# Side-chain replacements in a minibinder against flavodoxin

The target was flavodoxin: MAQISIFTGSVYGGALLTARALKKDLTEAGHQIRLFEAPELEQLTSHDDAILVCTSTTGQGELPSNLVPFWAEIRDKLPLQNGRPFGVIVLGDSSYGDTYCGAGELMEEALYEIACRKVGDTLRIDAMETVEPEAEALPWAREWAKTLDQTTT

The starting minibinder was: SYEEFMRELEEAEAEMEKILIEANKFMQEGKPKEASKLVKDFLITIKDPELREAVKMFASNYIMENGLDEKLLYFLV

Folding the sequences together gives this model.
């Protein structure tokens, strides 16, 4: 059973709705989940559990505004995490071109800078291809959580 | 101009409200693809990026404040 902190970035509510579904499903699967809908650096540094970023991307490939301060503070304070595992789920719309998942890349870079270790591939959910992002997110997260249990340190 | 932007925004918000009501009926009928198409087809007609983002924010608030199906939020990405 894994312990996971979910940090959510959302502009219009879609990523938040996805993150709430993740918490509900992973909790039902026996995992311990902390959901942070308004991420703050202390929420990350006060725990040592796995990090799951669930975020949308703006039309220009940028972070949602509620995630910008969190991202900036990580990069300013550089709180080293000593190989702490993380994963990323990013929601975008491929009609905007190559930038539709850029918020995921920005978060990956920030977490790498503080010595986190990415587990699995980033899940990129394209709003042009699905009407229900959670249908993709839930199976992926269950497998991702199992992968956390299989890693050795 | 600011006045032109605000006038266009008010017109787009009124149209989006009608669209959301109809999209919500599609959701109630188990037709989420039709609801998604209705919302996204309107949003793509808005050429001004600032106007489109403002209309998306209006839509998000309208859905939450009027108790529409929350899954409509997925279509505002």
């Amino acid at each position: 059973m894994a312990q996971i902190s979910i940090f959510t970035g959302s502009v219009y509510g879609g990523a938040l709705l996805t993150a709430r579904a993740l918490k509900k499903d992973l909790t039902e699967a026996g995992h311990q989940i902390r959901l942070f809908e308004a991420p703050e650096l202390e929420q990350l540094t006060s725990h040592d559990d796995a990090i799951l970023v669930c975020t949308s991307t703006t039309g220009q490939g940028e972070l949602p505004s509620n995630l910008v301060p969190f991202w900036a503070e990580i990069r300013d304070k550089l709180p080293l995490q000593n190989g702490r595992p993380f994963g990323v789920i990013v929601l975008g719309d491929s009609s905007y071109g190559d930038t539709y998942c850029g918020a995921g890349e920005l978060m990956e870079e920030a977490l790498y800078e503080i010595a986190c270790r990415k587990v699995g591939d980033t899940l990129r959910i394209d709003a042009m291809e699905t009407v229900e992002p959670e249908a993709e997110a839930l199976p992926w997260a269950r497998e991702w959580a199992k992968t956390l249990d299989q890693t050795t340190t | 101009s600011y006045e032109e932007f605000m006038r266009e925004l008010e017109e787009a918000e009124a149209e989006m409200e009608k669209i959301l009501i109809e999209a919500n009926k599609f959701m109630q009928e188990g037709k989420p693809k039709e609801a998604s198409k209705l919302v996204k087809d309107f949003l793509i007609t808005i050429k001004d990026p600032e106007l489109r983002e403002a209309v998306k924010m209006f839509a998000s608030n309208y859905i939450m404040e009027n108790g529409l199906d929350e899954k409509l939020l997925y279509f505002l990405v």

Nothing was measured in the lab; every structure and outcome here is a computed prediction.

1. Modelling of D48N indicated essentially unaltered binding, so the starting design remained the baseline. Neither aspartate nor asparagine at this binder loop position made a lasting contact with the target, which probably explains why the charge mattered little.

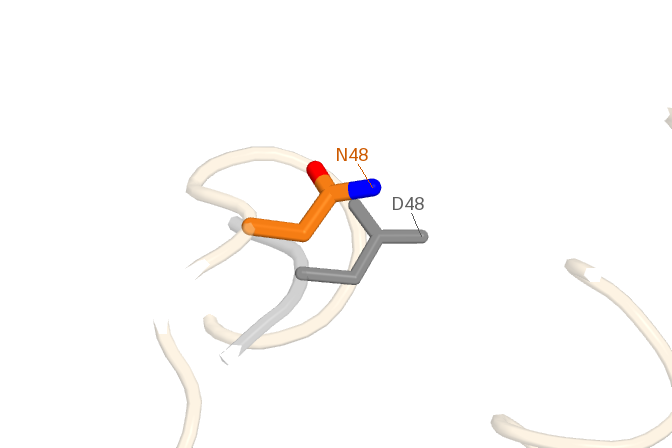
Close-up of D48N, with the old side chain gray and the new one orange; target residues, blue in close-ups, are too distant to appear here. Throughout, dashed lines are the polar contacts of just the one model drawn; some don't hold up in repeat predictions, and the text doesn't count them.

2. With F75L in helix 4, the binder was predicted to track the baseline closely. Leucine lay against target V131 as phenylalanine had, suggesting that this hydrophobic contact did not need a ring. New contacts elsewhere, with target V11, L91 and E134, brought no clear benefit, and the replacement was not kept.

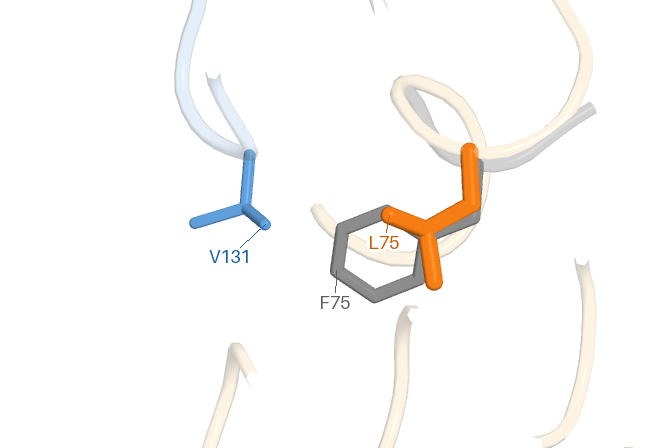
F75L beside target V131.

3. Variant L73K, also in helix 4, came out about level in predicted affinity and was set aside. Both side chains rested on target G13, and binder V77 gained a contact with target L91. Glycine leaves the backbone accessible, and lysine's aliphatic stem may have covered it as well as leucine did.

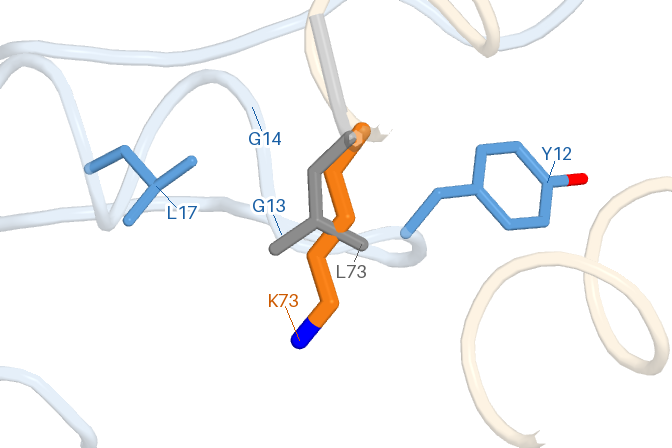
L73K with target Y12, G13, G14 and L17.

4. For K40E/Y74F, the model gave severely impaired binding, and the pair was dropped. In the baseline, binder K40 in helix 2 hydrogen-bonded to the backbone of target A127, while binder Y74 in helix 4 sat against target G14, L17 and P133 and hydrogen-bonded to E134. The variant could not be placed reliably on the target. Each replacement removed a hydrogen-bond donor, so either could have been responsible.

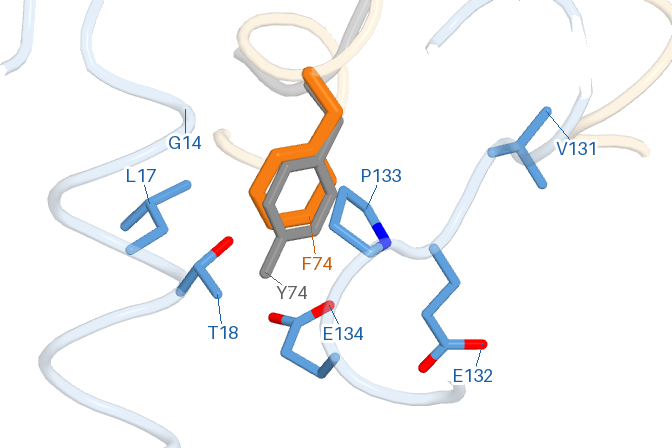
Y74F with target G14, L17, T18 and V131 through E134.

5. Carrying E53Y/F75M, the binder was expected to outbind the baseline by a wide margin. In helix 3, E53 had hydrogen-bonded to target Y12, whereas Y53 lay against both V11 and Y12. M75 gave up the contact with target V131, which binder S36 now touched. Binder K40 added hydrogen bonds to the backbone of target M128 and T130, while binder K56 lost its bond to target Y96. An aromatic ring plausibly suited the largely nonpolar V11 and Y12, although neither replacement was tested alone. This variant became the baseline.

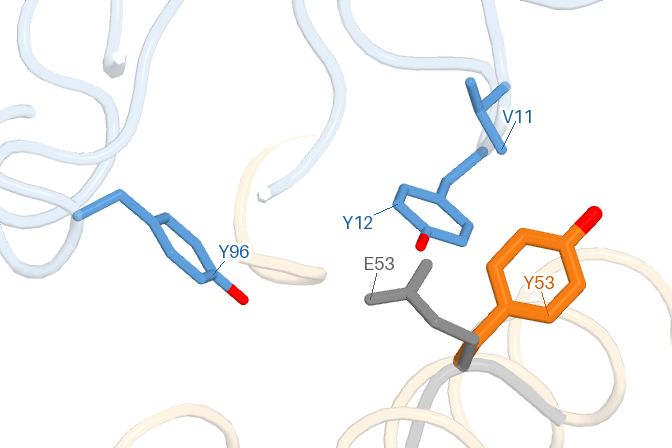
E53Y with target V11, Y12 and Y96.

6. Variant K56R/E70M showed a large loss of predicted affinity and was discarded. Arginine in helix 3 kept lysine's contact with target Y12 and added hydrogen bonds to Y12 and Y96; methionine in helix 4 touched target L17, as glutamate had. Elsewhere, binder K40 no longer lay against target M128, nor binder V77 against target D93. These changes did not readily explain so large a drop, but the extra hydrogen bonds were evidently no guarantee of improvement.

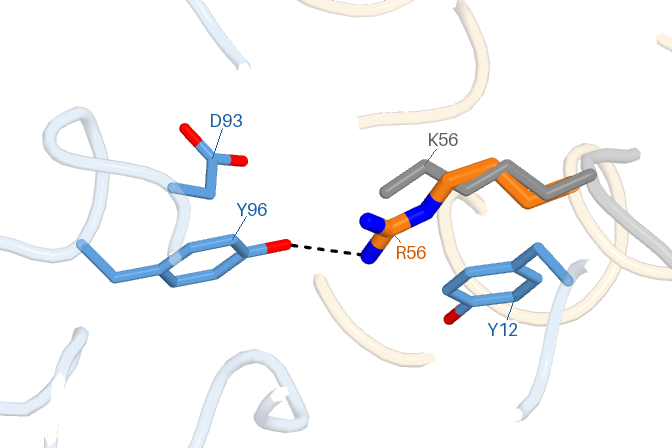
K56R with target Y12, D93 and Y96.

7. The calculation for I44Y, in helix 2, pointed to greatly weakened binding, and the baseline stood. Isoleucine had only grazed target M128; tyrosine pressed against it, and binder V77 lost its contact with target D93. The larger ring may have fitted poorly in this arrangement of the interface.

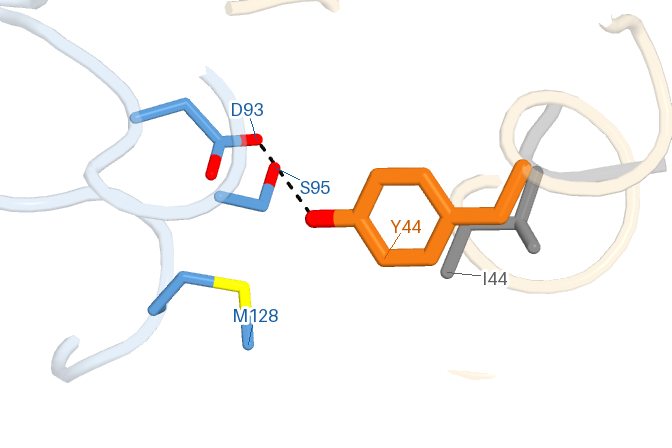
I44Y with target D93, S95 and M128.

8. With K56L/S60L in helix 3, the binder was predicted to fall far short of the baseline, and no dependable complex emerged. Both original residues had leaned on target Y12, with S60 also hydrogen-bonding to its backbone. Leucine could not supply that bond and may have crowded the loop, though the two effects could not be separated. Neither replacement was retained.

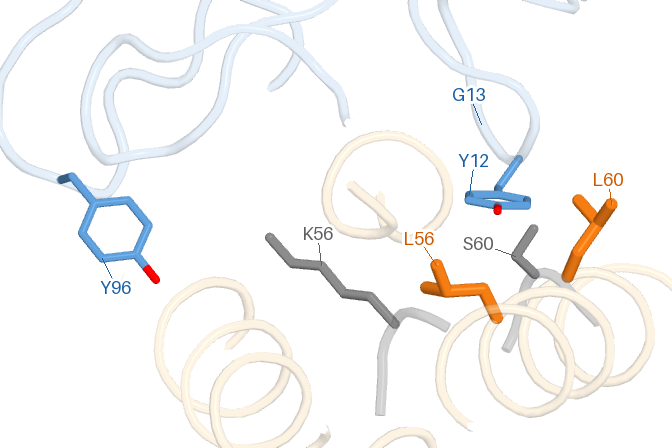
K56L/S60L with target Y12, G13 and Y96.

9. Variant K33E/Y74T suffered a steep fall in computed affinity and was rejected. Binder K33 in helix 2 had merely brushed target V131, but binder Y74 had contacted target G14, L17, T18, E132, P133 and E134, hydrogen-bonding to the last. The variant's position on the target was uncertain. Threonine was probably too short to span that surface, although a new negative charge near the acidic target loop could also have hurt.

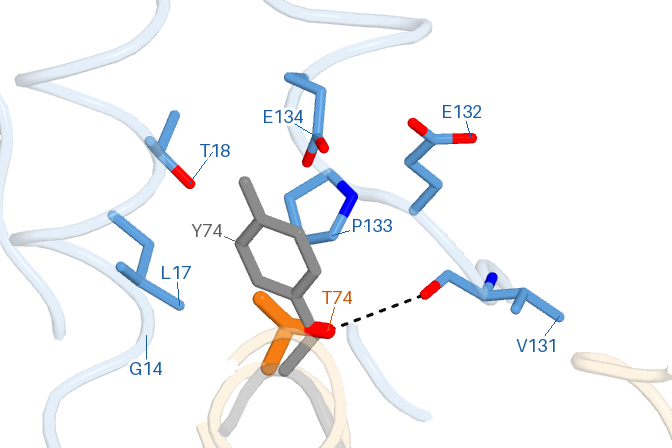
Y74T with target G14, L17, T18 and V131 through E134.

10. Modelled binding was impaired by R52K, in helix 3, so arginine stayed. Both side chains only skimmed target Y96. The visible change was at binder K40, which lost its contact with target M128 and its hydrogen bonds to the M128 and T130 backbone. This conservative replacement may therefore have acted indirectly.

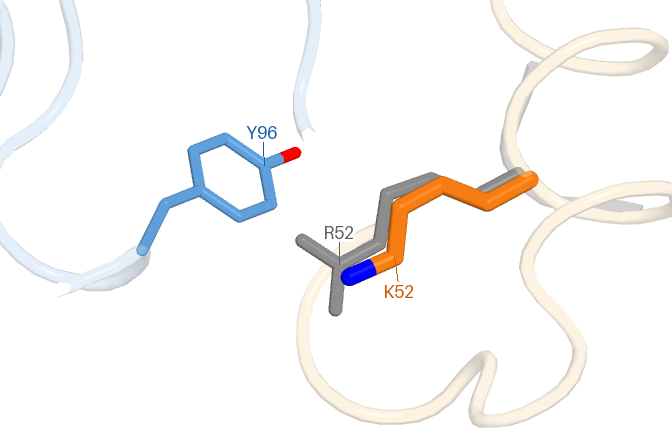
R52K beside target Y96.

11. With M27I/Y74T included, the binder was expected to underperform the baseline badly, and the pair was not kept. Binder M27 in helix 1 had made no persistent target contact, in contrast to the broad footprint of Y74. Like both earlier variants lacking this tyrosine, this one had no trustworthy placement on the target. That pattern implicated Y74, though it was never replaced alone.

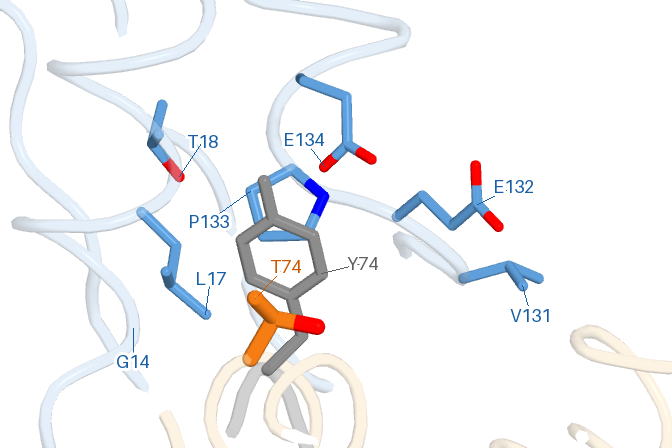
Y74T among target residues including G14, L17, P133 and E134.

12. Variant S60T lost predicted affinity, and serine was retained. Threonine still touched target Y12 but no longer hydrogen-bonded to its backbone. Its extra methyl group may have kept the hydroxyl from turning toward the loop.

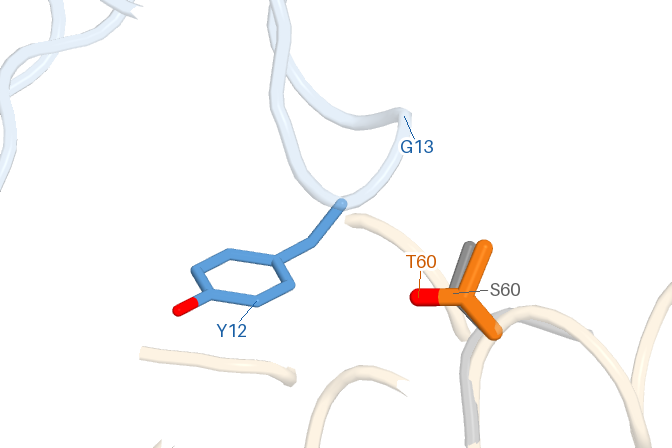
S60T with target Y12 and G13.

13. For S36H, in helix 2, the model indicated improved binding. Serine had touched only target V131; histidine kept that contact, reached M128 and hydrogen-bonded to the A127 backbone. Binder K40 exchanged its backbone bonds to target A127, M128 and T130 for a salt bridge with target D93. Meanwhile, binder R52 settled against target Y96, and binder K56 regained its hydrogen bond to that residue. Histidine seemingly took over the hold on the loop and freed the lysine to pair with an acid. This became the baseline.

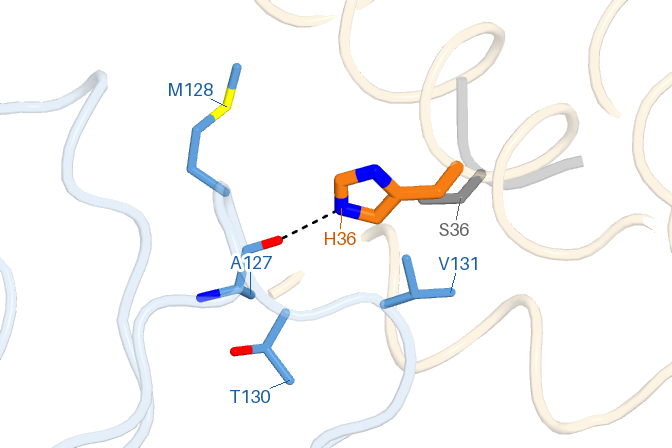
S36H with target A127, M128, T130 and V131.

14. Bearing H36Y/K40L, the binder was predicted to bind much more weakly than the baseline. Y36 stayed against target V131 and hydrogen-bonded to E132, but lacked histidine's bond to the A127 backbone. L40 made no stable contact, so the salt bridge to target D93 vanished. Elsewhere, binder K71 gained a salt bridge to target E134, while losses included the contact of binder Y74 with target G14. Giving up both polar anchors on helix 2 was the likely cost, and the pair was dropped.

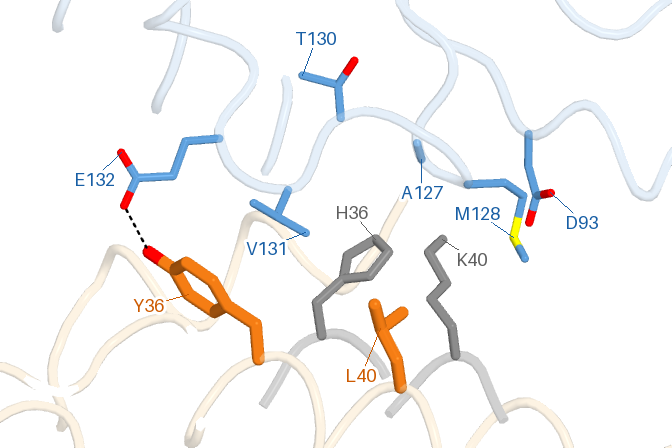
H36Y/K40L with target D93, A127, M128, T130, V131 and E132.

15. Variant M57L, in helix 3, left computed affinity about where it was and was not adopted. Methionine had rested on target Y12, while leucine made only glancing contact with V11 and Y12, suggesting that a close fit here contributed little.

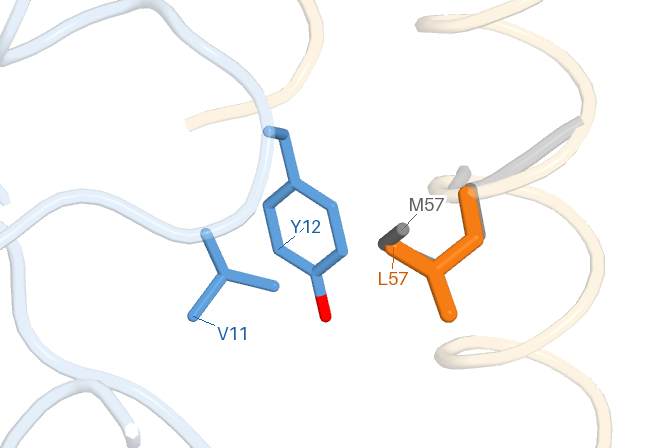
M57L with target V11 and Y12.

16. Modelling of I44Y, this time on the baseline containing H36, indicated improved binding, and the replacement was kept. Isoleucine had scarcely reached target S95; tyrosine lay against D93, S95 and Y96 and hydrogen-bonded to D93. Binder H36 and K40 lost contact with target M128, and binder K56 lost its hydrogen bond to target Y96. In variant 7, the same tyrosine had met M128 instead, with a large predicted loss. The two backgrounds differed only by S36H, so the rearrangement around histidine probably opened a better site for the ring.

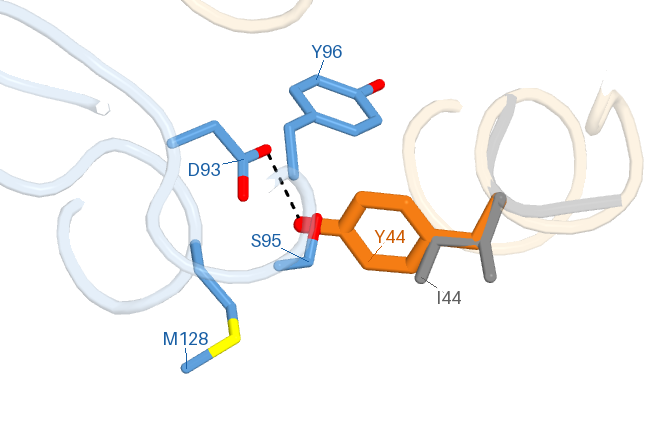
I44Y with target D93, S95, Y96 and M128.

The best design overall carried S36H/I44Y/E53Y/F75M and was predicted to bind far better than the start, with a confidently modelled interface.

Its sequence was: SYEEFMRELEEAEAEMEKILIEANKFMQEGKPKEAHKLVKDFLYTIKDPELRYAVKMFASNYIMENGLDEKLLYMLV

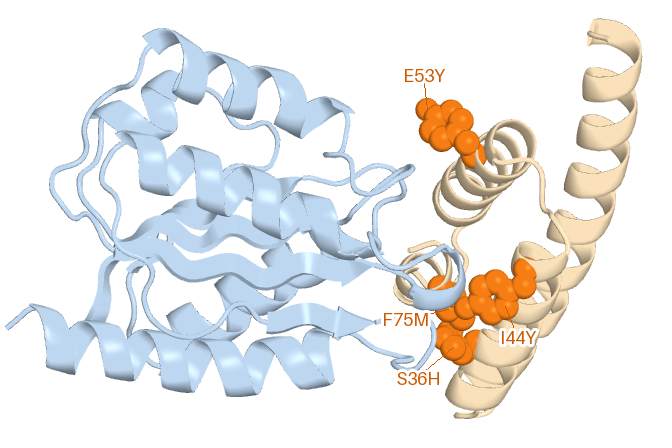
The whole final complex, with the target pale blue, the binder pale orange and the side chains that differ from the start as orange spheres.

Taken together, the predictions favored a binder that held flavodoxin with three helices. On helix 2, they favored histidine at 36 to bond to the target A127 backbone, a positive lysine at 40 to pair with target D93, and tyrosine at 44 to cover target D93, S95 and Y96. On helix 3, they favored surrounding target Y12 with an aromatic residue at 53 (introduced together with M75), lysine at 56 and a small, hydrogen-bonding serine at 60, with arginine at 52 beside target Y96. On helix 4, they favored keeping tyrosine at 74, its ring spanning target G14, L17 and P133 and its hydroxyl available to E134.

Binder positions 48, 57, 73 and 75 tolerated the replacements tried. The predictions argued against R52K, S60T and tyrosine at 44 without histidine at 36. On the less direct evidence of paired replacements, they also argued against giving up H36, K40, K56 or Y74.